Scientist: The target is a YybH family protein from Hyphomicrobium.

Target sequence: MADFQDFAAQWDRLFNAGDLSKLETLYASGASVIPAGGAPAKGPSEIGKFFAGVRSNGLTRHEIAVKSLAERGDTVVATGTWALSGANSAGEAQAFGGNWVNVLGREGDAWKILLHTWN

Starting nanobody: QVQLVESGGGLVQAGGSLRLSCAASGSTSSIDGVGWYRQAPGKERELVAAILPRFGMRYYADSVKGRFTISRDNAKNTVYLQMNSLKPEDTAVYYCAASDKRRGVTYWGQGTQVTVSS

This is the structural model for those sequences.
Amino acid sequence: MADFQDFAAQWDRLFNAGDLSKLETLYASGASVIPAGGAPAKGPSEIGKFFAGVRSNGLTRHEIAVKSLAERGDTVVATGTWALSGANSAGEAQAFGGNWVNVLGREGDAWKILLHTWN
Amino acid sequence: QVQLVESGGGLVQAGGSLRLSCAASGSTSSIDGVGWYRQAPGKERELVAAILPRFGMRYYADSVKGRFTISRDNAKNTVYLQMNSLKPEDTAVYYCAASDKRRGVTYWGQGTQVTVSS
């Protein structure tokens, strides 16, 4: 739990700073991000572009909370809540939120996200 | 130059359902989000639900969570608000609004009346 909380905090820090090239490195080479009702982004490069698009729409303040962590063999399933806020293109404040799921594996000492989705 | 036309409002008894539609036409390629707002007599307009379809993000006001569902039909350039378990306090004029990040504007429809009788 504590080890993964550091990982989650890192994800937030990188997204919030706009360091998307480093954010991409948290994802495995075969990873998928699946937005609810939208097209999947596959692989770190597409995933980075996806989150760049989110930020370019003014949504730049992200906060996640880890709620559960479960081991399944050599993978980990993590769930939690997310909040994302900022101003839309007309300057109006907007806030979004939901539940996320990550499926993770390790590469040496590092966690890598294999699958990331939310509602 | 985006035009929004709401439809689907009407009179319904408490506990009933309505589905509102917001059809967008014109130069819609830069629309990045759509929201439903409502305004009851004597009250401020409030955001009820919103969708950012590209990013899989939906918002609901606490007062409508579990009862209202926002969705989008990409082929028809139409956003829907399914309103279930309607209550008299849901009575309002409902407005569709579309955000255009590139142009820095928000387009508004003319509104559709929803009246929920007890």

Colleague: All the structures and binding outcomes here are computed predictions, and none has been measured.

Scientist: Numbering straight along each chain, the first step puts phenylalanine in place of the binder's Met57 in CDR2. What does the methionine touch?

Colleague: It lies against the target's Val54, Trp82, Leu84 and Phe96. The edit is expected to help, and this design becomes the reference. The ring keeps those neighbours and adds the target's Leu59 and Trp118, probably filling this hydrophobic pocket more completely.

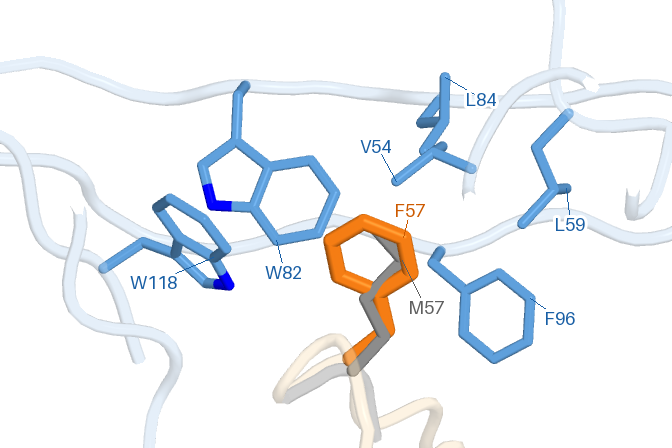
Phenylalanine in place of Met57 among the target's Val54, Leu59, Trp82, Leu84, Phe96 and Trp118, with the old side chain gray, the new one orange and the target blue. Only one of the repeated predictions is pictured each time, with dashes for its possible hydrogen bonds; the description keeps to bonds found in a majority of the models.

Scientist: What about isoleucine in place of Pro53, aspartate in place of Arg54 and leucine in place of Phe57, all in CDR2?

Colleague: Phe57 occupies the pocket. Pro53 grazes the target's Ala36 and Gly38, and Arg54 brushes its Pro35, Phe50 and Gly53. Together the edits are expected to hurt badly, so the reference stays. No reliable binding position emerges, and the blame can't be divided.

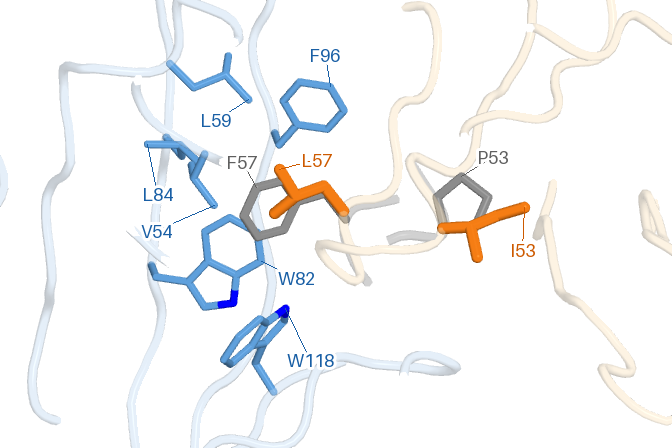
Leucine in place of Phe57 and isoleucine in place of Pro53, with target residues including Trp82, Leu84 and Phe96.

Scientist: And proline alone in place of Phe57?

Colleague: That removes the ring lying against the target's Trp82, Phe96 and their neighbours. It is expected to hurt severely and is dropped. The binder has no convincing placement, perhaps because proline both leaves the pocket underfilled and constrains the backbone.

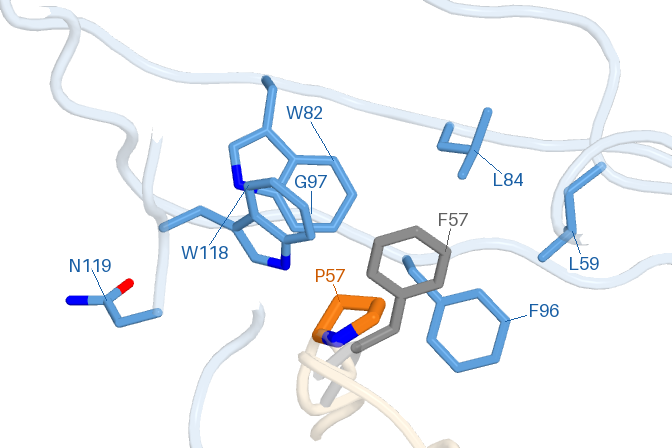
Proline in place of Phe57, laid onto the earlier design's pose, near the target's Trp82, Phe96 and Trp118.

Scientist: How does valine do in place of Phe57?

Colleague: The same pocket contacts are at stake. Valine is also expected to hurt greatly, so phenylalanine stays. Again the complex can't be placed with confidence. Being hydrophobic seems insufficient here, since short, branched valine lacks the reach of methionine or phenylalanine.

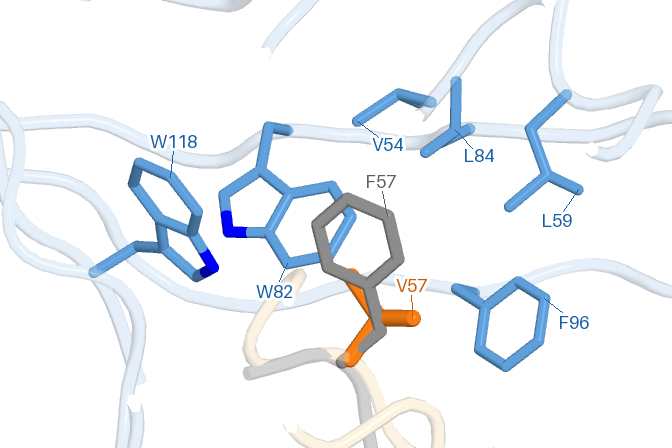
Valine in place of Phe57, with the target's Val54, Leu59, Trp82, Leu84, Phe96 and Trp118.

Scientist: Next come arginine in place of Gly33 in CDR1, and in CDR3 aspartate in place of Ser99 and isoleucine in place of Thr106.

Colleague: None of the old residues touches the target consistently. The combination is expected to help greatly, and all three edits enter the reference. Arg33 hydrogen-bonds to the target's Gln94 and Asn57 backbone, and rests on its Asn88. Asp99 hydrogen-bonds to the side chain and backbone of the target's Ser89, while Ile106 meets its Ala90.

Elsewhere, the binder's Asp32 and Tyr37 gain hydrogen bonds to the target's Asn57 and Glu92 respectively, though the binder's Phe55 leaves Asn57. A polar network beside the pocket likely explains the gain, but no single edit can take the credit.

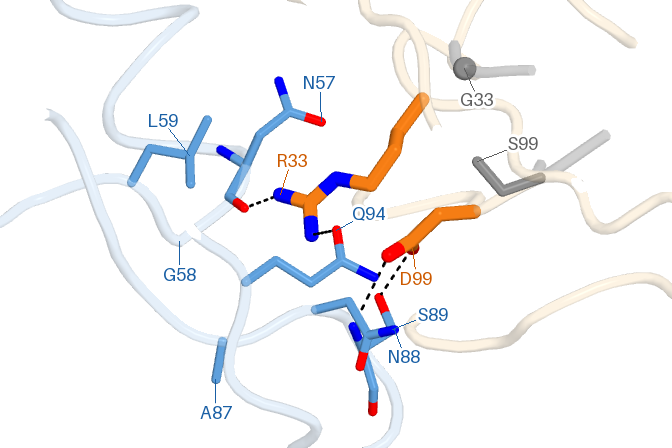
Arginine in place of Gly33 and aspartate in place of Ser99, with target residues including Asn57, Asn88, Ser89 and Gln94.

Scientist: Suppose we put phenylalanine in place of Leu52, glutamate in place of Pro53 and histidine in place of Asp99.

Colleague: Leu52, in CDR2, sits against the target's Asn57, Leu59 and Phe96. Pro53 skims its Ala36 to Gly38 loop, and Asp99 holds its Ser89. This set is expected to hurt badly and isn't kept. No dependable arrangement appears. Crowding at position 52 or lost bonds at 99 are plausible causes, but neither is isolated.

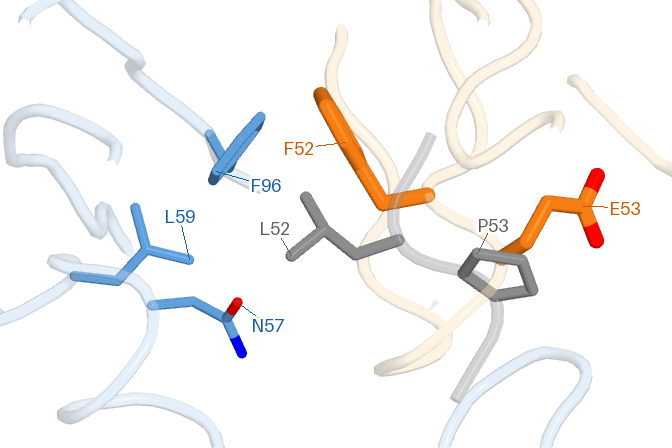
Phenylalanine in place of Leu52 and glutamate in place of Pro53, with the target's Asn57, Leu59 and Phe96.

Scientist: What happens with glycine in place of the binder's Tyr59?

Colleague: That CDR2 tyrosine leans on the target's Phe96. Little change is expected, and the reference stands. Glycine only grazes the target's Ala95 and Phe96, which suggests the tyrosine ring contributes little overall.

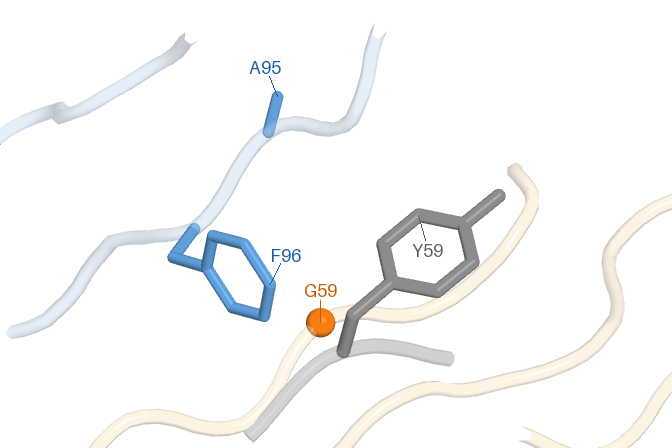
Glycine in place of Tyr59, beside the target's Ala95 and Phe96.

Scientist: Then take phenylalanine in place of Tyr59, asparagine in place of Asp99 and leucine in place of Gly104 in CDR3.

Colleague: Tyr59 meets the target's Phe96, Asp99 bonds to its Ser89, and Gly104 just reaches that serine. The step is expected to hurt considerably, so it is set aside. Phe59 still meets Phe96, but Asn99 and Leu104 make no lasting contact, and the binder's Arg33 loses the target's Asn57 and Asn88. Losing aspartate's charged hydrogen-bond acceptor is my suspect, though the edits come together.

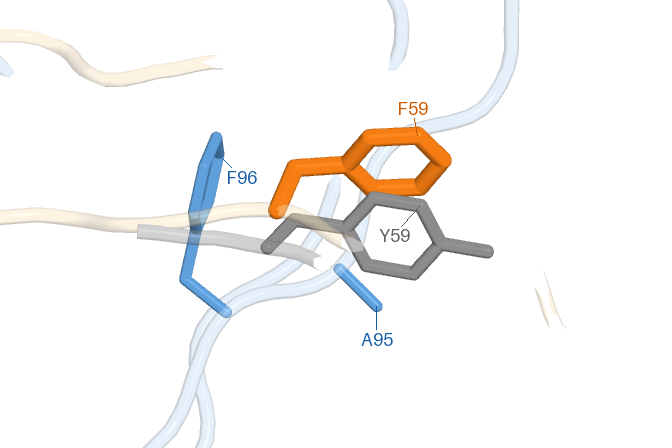
Phenylalanine in place of Tyr59, beside the target's Ala95 and Phe96.

Scientist: And leucine in place of Tyr59?

Colleague: Again the tyrosine's contact is with the target's Phe96. This edit is expected to help, and it joins the reference. Leucine keeps Phe96 and also lies against the target's Gln94. A nonpolar side chain smaller than the ring may fit this strand more comfortably.

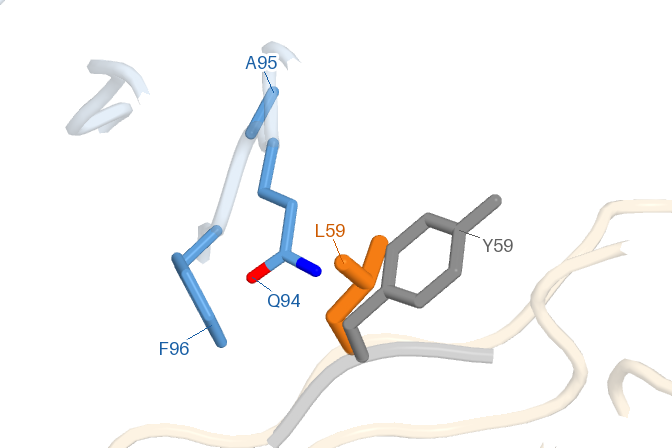
Leucine in place of Tyr59, with the target's Gln94, Ala95 and Phe96.

Scientist: How about lysine in place of Arg33, proline in place of Asp99 and phenylalanine in place of Gly104?

Colleague: Arg33 spans the target's Asn57, Asn88 and Gln94, Asp99 grips its Ser89, and Gly104 brushes Ser89. These edits are expected to hurt a great deal, and none is carried forward. Lys33 keeps Gln94 and forms a salt bridge with the target's Glu92, but gives up both asparagines. Phe104 rests on Ser89, while Pro99 only grazes Asn88. The new contacts apparently can't make up for the broken network.

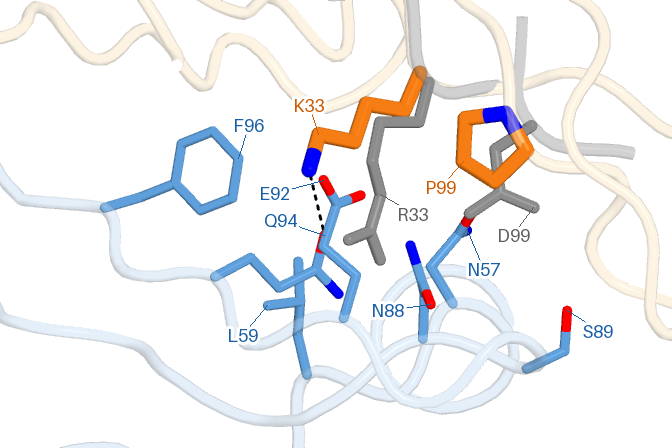
Lysine in place of Arg33 and proline in place of Asp99, with target residues including Asn57, Ser89, Glu92 and Gln94.

Scientist: What does leucine in place of Gly104 do by itself?

Colleague: The glycine makes only glancing contact with the target's Ser89. The edit is expected to be about neutral, so glycine remains. Leucine is just as peripheral, although the binder's Lys101 slips off the target's Asn57. That makes Leu104 a less likely culprit in the earlier step with Asn99.

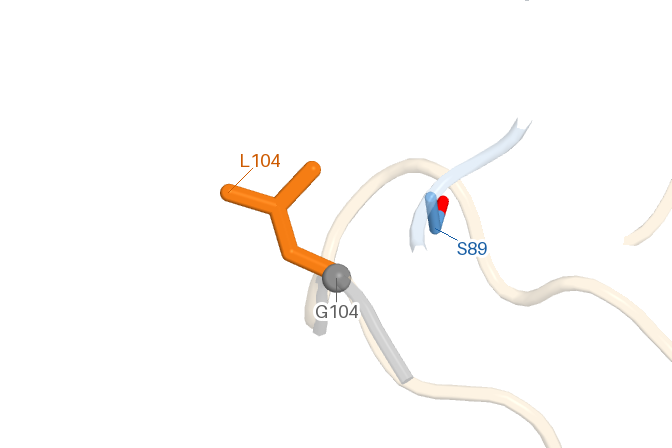
Leucine in place of Gly104, near the target's Ser89.

Scientist: And alanine in place of the binder's Leu59?

Colleague: The leucine lies on the target's Gln94 and Phe96. No real difference is expected, and the reference keeps leucine. Alanine retains only Phe96, and the binder's Lys101 loses the target's Ser56. So the Gln94 contact seems dispensable, and the contacts don't fully explain leucine's edge over tyrosine.

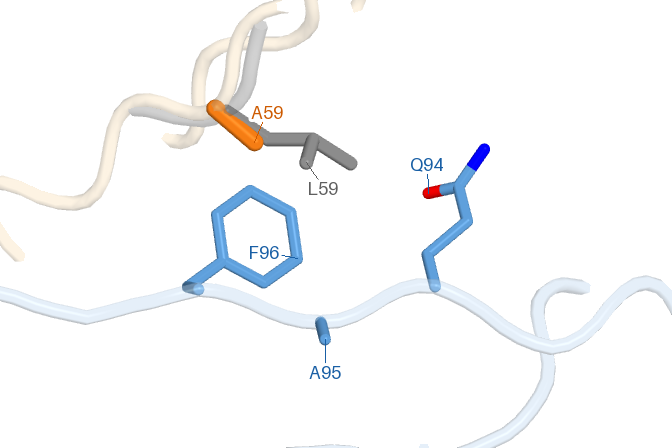
Alanine in place of Leu59, with the target's Gln94, Ala95 and Phe96.

Scientist: In CDR1, what about tyrosine in place of Asp32?

Colleague: Asp32 nestles against the target's Asn57 and hydrogen-bonds to it. Tyrosine is expected to hurt sharply, so aspartate stays. The ring touches Asn57 without the hydrogen bond, and the neighbouring Arg33 loses the target's Asn57 backbone and Asn88. The bulkier residue probably unsettles the whole polar patch.

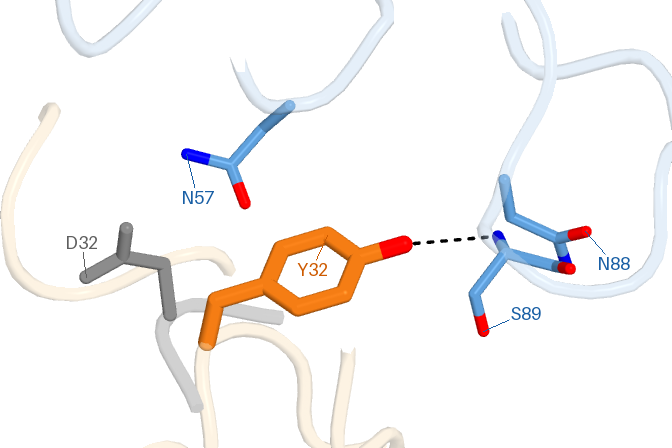
Tyrosine in place of Asp32, with the target's Asn57, Asn88 and Ser89.

Scientist: Now combine tyrosine in place of Asp32 with glutamate in place of Arg33 and valine in place of Arg54.

Colleague: Asp32 and Arg33 both bond to the target's Asn57, Arg33 also reaches its Asn88 and Gln94, and Arg54 skims its Pro35, Phe50 and Gly53. The trio is expected to hurt heavily, leaving the reference unchanged. Tyr32 merely rests on Asn57, Glu33 keeps only Gln94, and Val54 grazes Pro35 and Phe50. The binder's Tyr37 also loses its bond to the target's Glu92. Tyr32 alone could account for a large loss, so the other edits can't be judged.

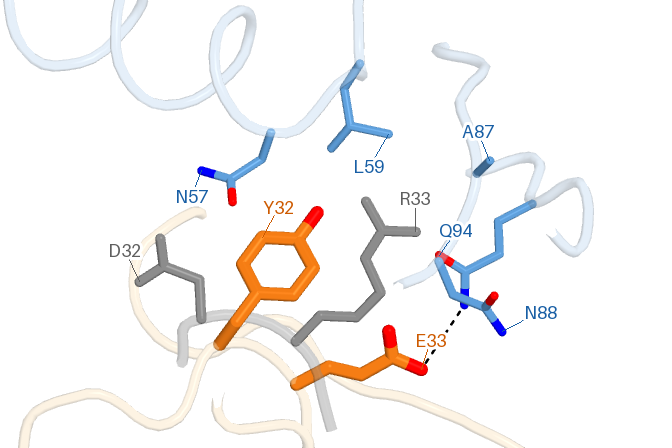
Glutamate in place of Arg33 and tyrosine in place of Asp32, with target residues including Asn57, Asn88 and Gln94.

Scientist: What of leucine in place of Val105 in CDR3?

Colleague: The valine scarcely reaches the target's Ser89. Binding is expected to stay much the same, and the edit isn't adopted. Leucine makes the same faint contact, so the added carbon seems to find nothing useful.

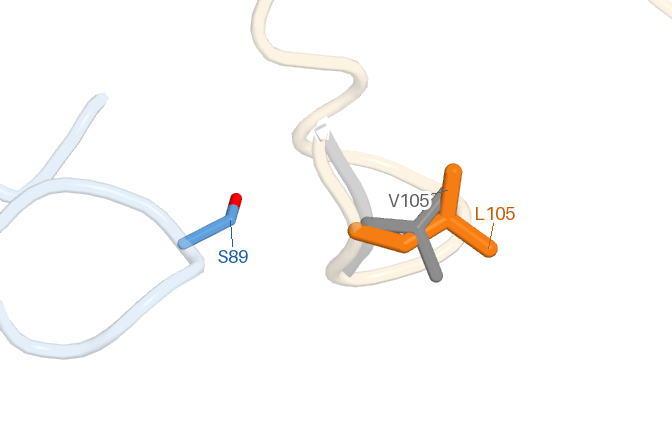
Leucine in place of Val105, near the target's Ser89.

Scientist: And valine alone in place of the binder's Arg54?

Colleague: The arginine lightly touches the target's Pro35, Phe50 and Gly53. Replacing it is expected to hurt badly, so it stays. Valine sits more snugly on Phe50 and Gly53, yet the binder's Asp32 and Arg33 both lose their hydrogen bonds to the target's Asn57. The local contacts don't explain the loss, though the binder may shift at the expense of its polar network.

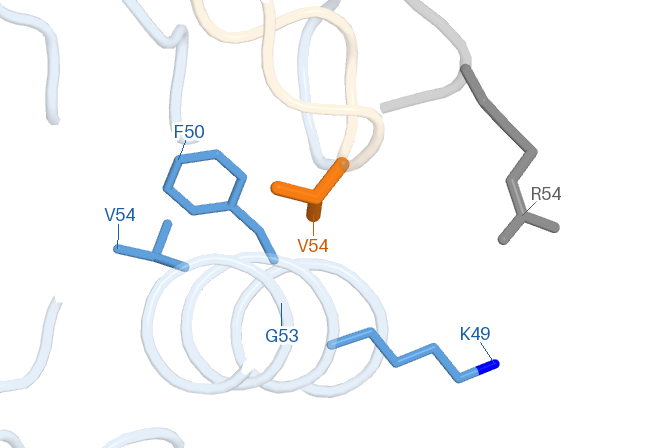
Valine in place of Arg54, with the old binder laid onto the new pose, beside the target's Lys49, Phe50, Gly53 and Val54.

Scientist: Which design is best overall?

Colleague: The reference carrying Arg33, Phe57, Leu59, Asp99 and Ile106, which is predicted to bind far better than the start.

Final nanobody: QVQLVESGGGLVQAGGSLRLSCAASGSTSSIDRVGWYRQAPGKERELVAAILPRFGFRLYADSVKGRFTISRDNAKNTVYLQMNSLKPEDTAVYYCAADDKRRGVIYWGQGTQVTVSS

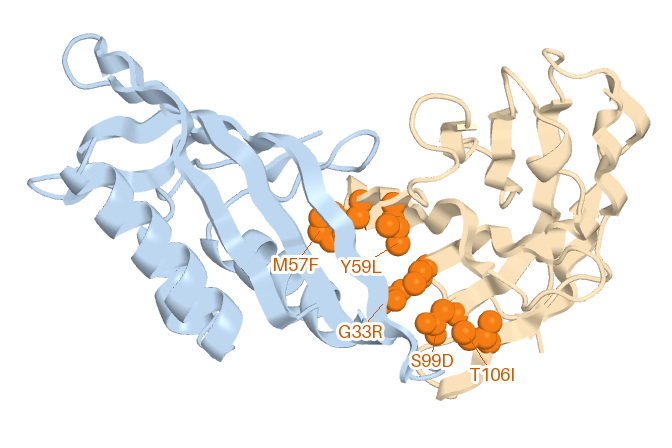
The whole final complex, with the target pale blue, the binder pale orange and the side chains that differ from the start as orange spheres.

Scientist: So what does this target want from a binder?

Colleague: The predictions favor a large hydrophobic side chain at binder position 57, phenylalanine being the best tried, in the pocket around the target's Trp82, Leu84 and Phe96. The binder's Leu52 and Phe55 flank it, and the backbone at 55 and 56 hydrogen-bonds to the target's Trp118.

Beside that, they favor a polar network, with the binder's Asp32 on the target's Asn57, Arg33 reaching Asn57, Asn88 and Gln94, and Asp99 on Ser89. Ile106 accompanies it, though its own contribution is unknown. Leucine or alanine suits binder position 59, and leucine at 104 or 105 adds nothing evident.

They disfavor valine or proline at binder position 57, tyrosine at 32 and valine at 54, however lightly Arg54 touches. Every combination that replaces Arg33 or Asp99 also fares badly, so both are best left in place.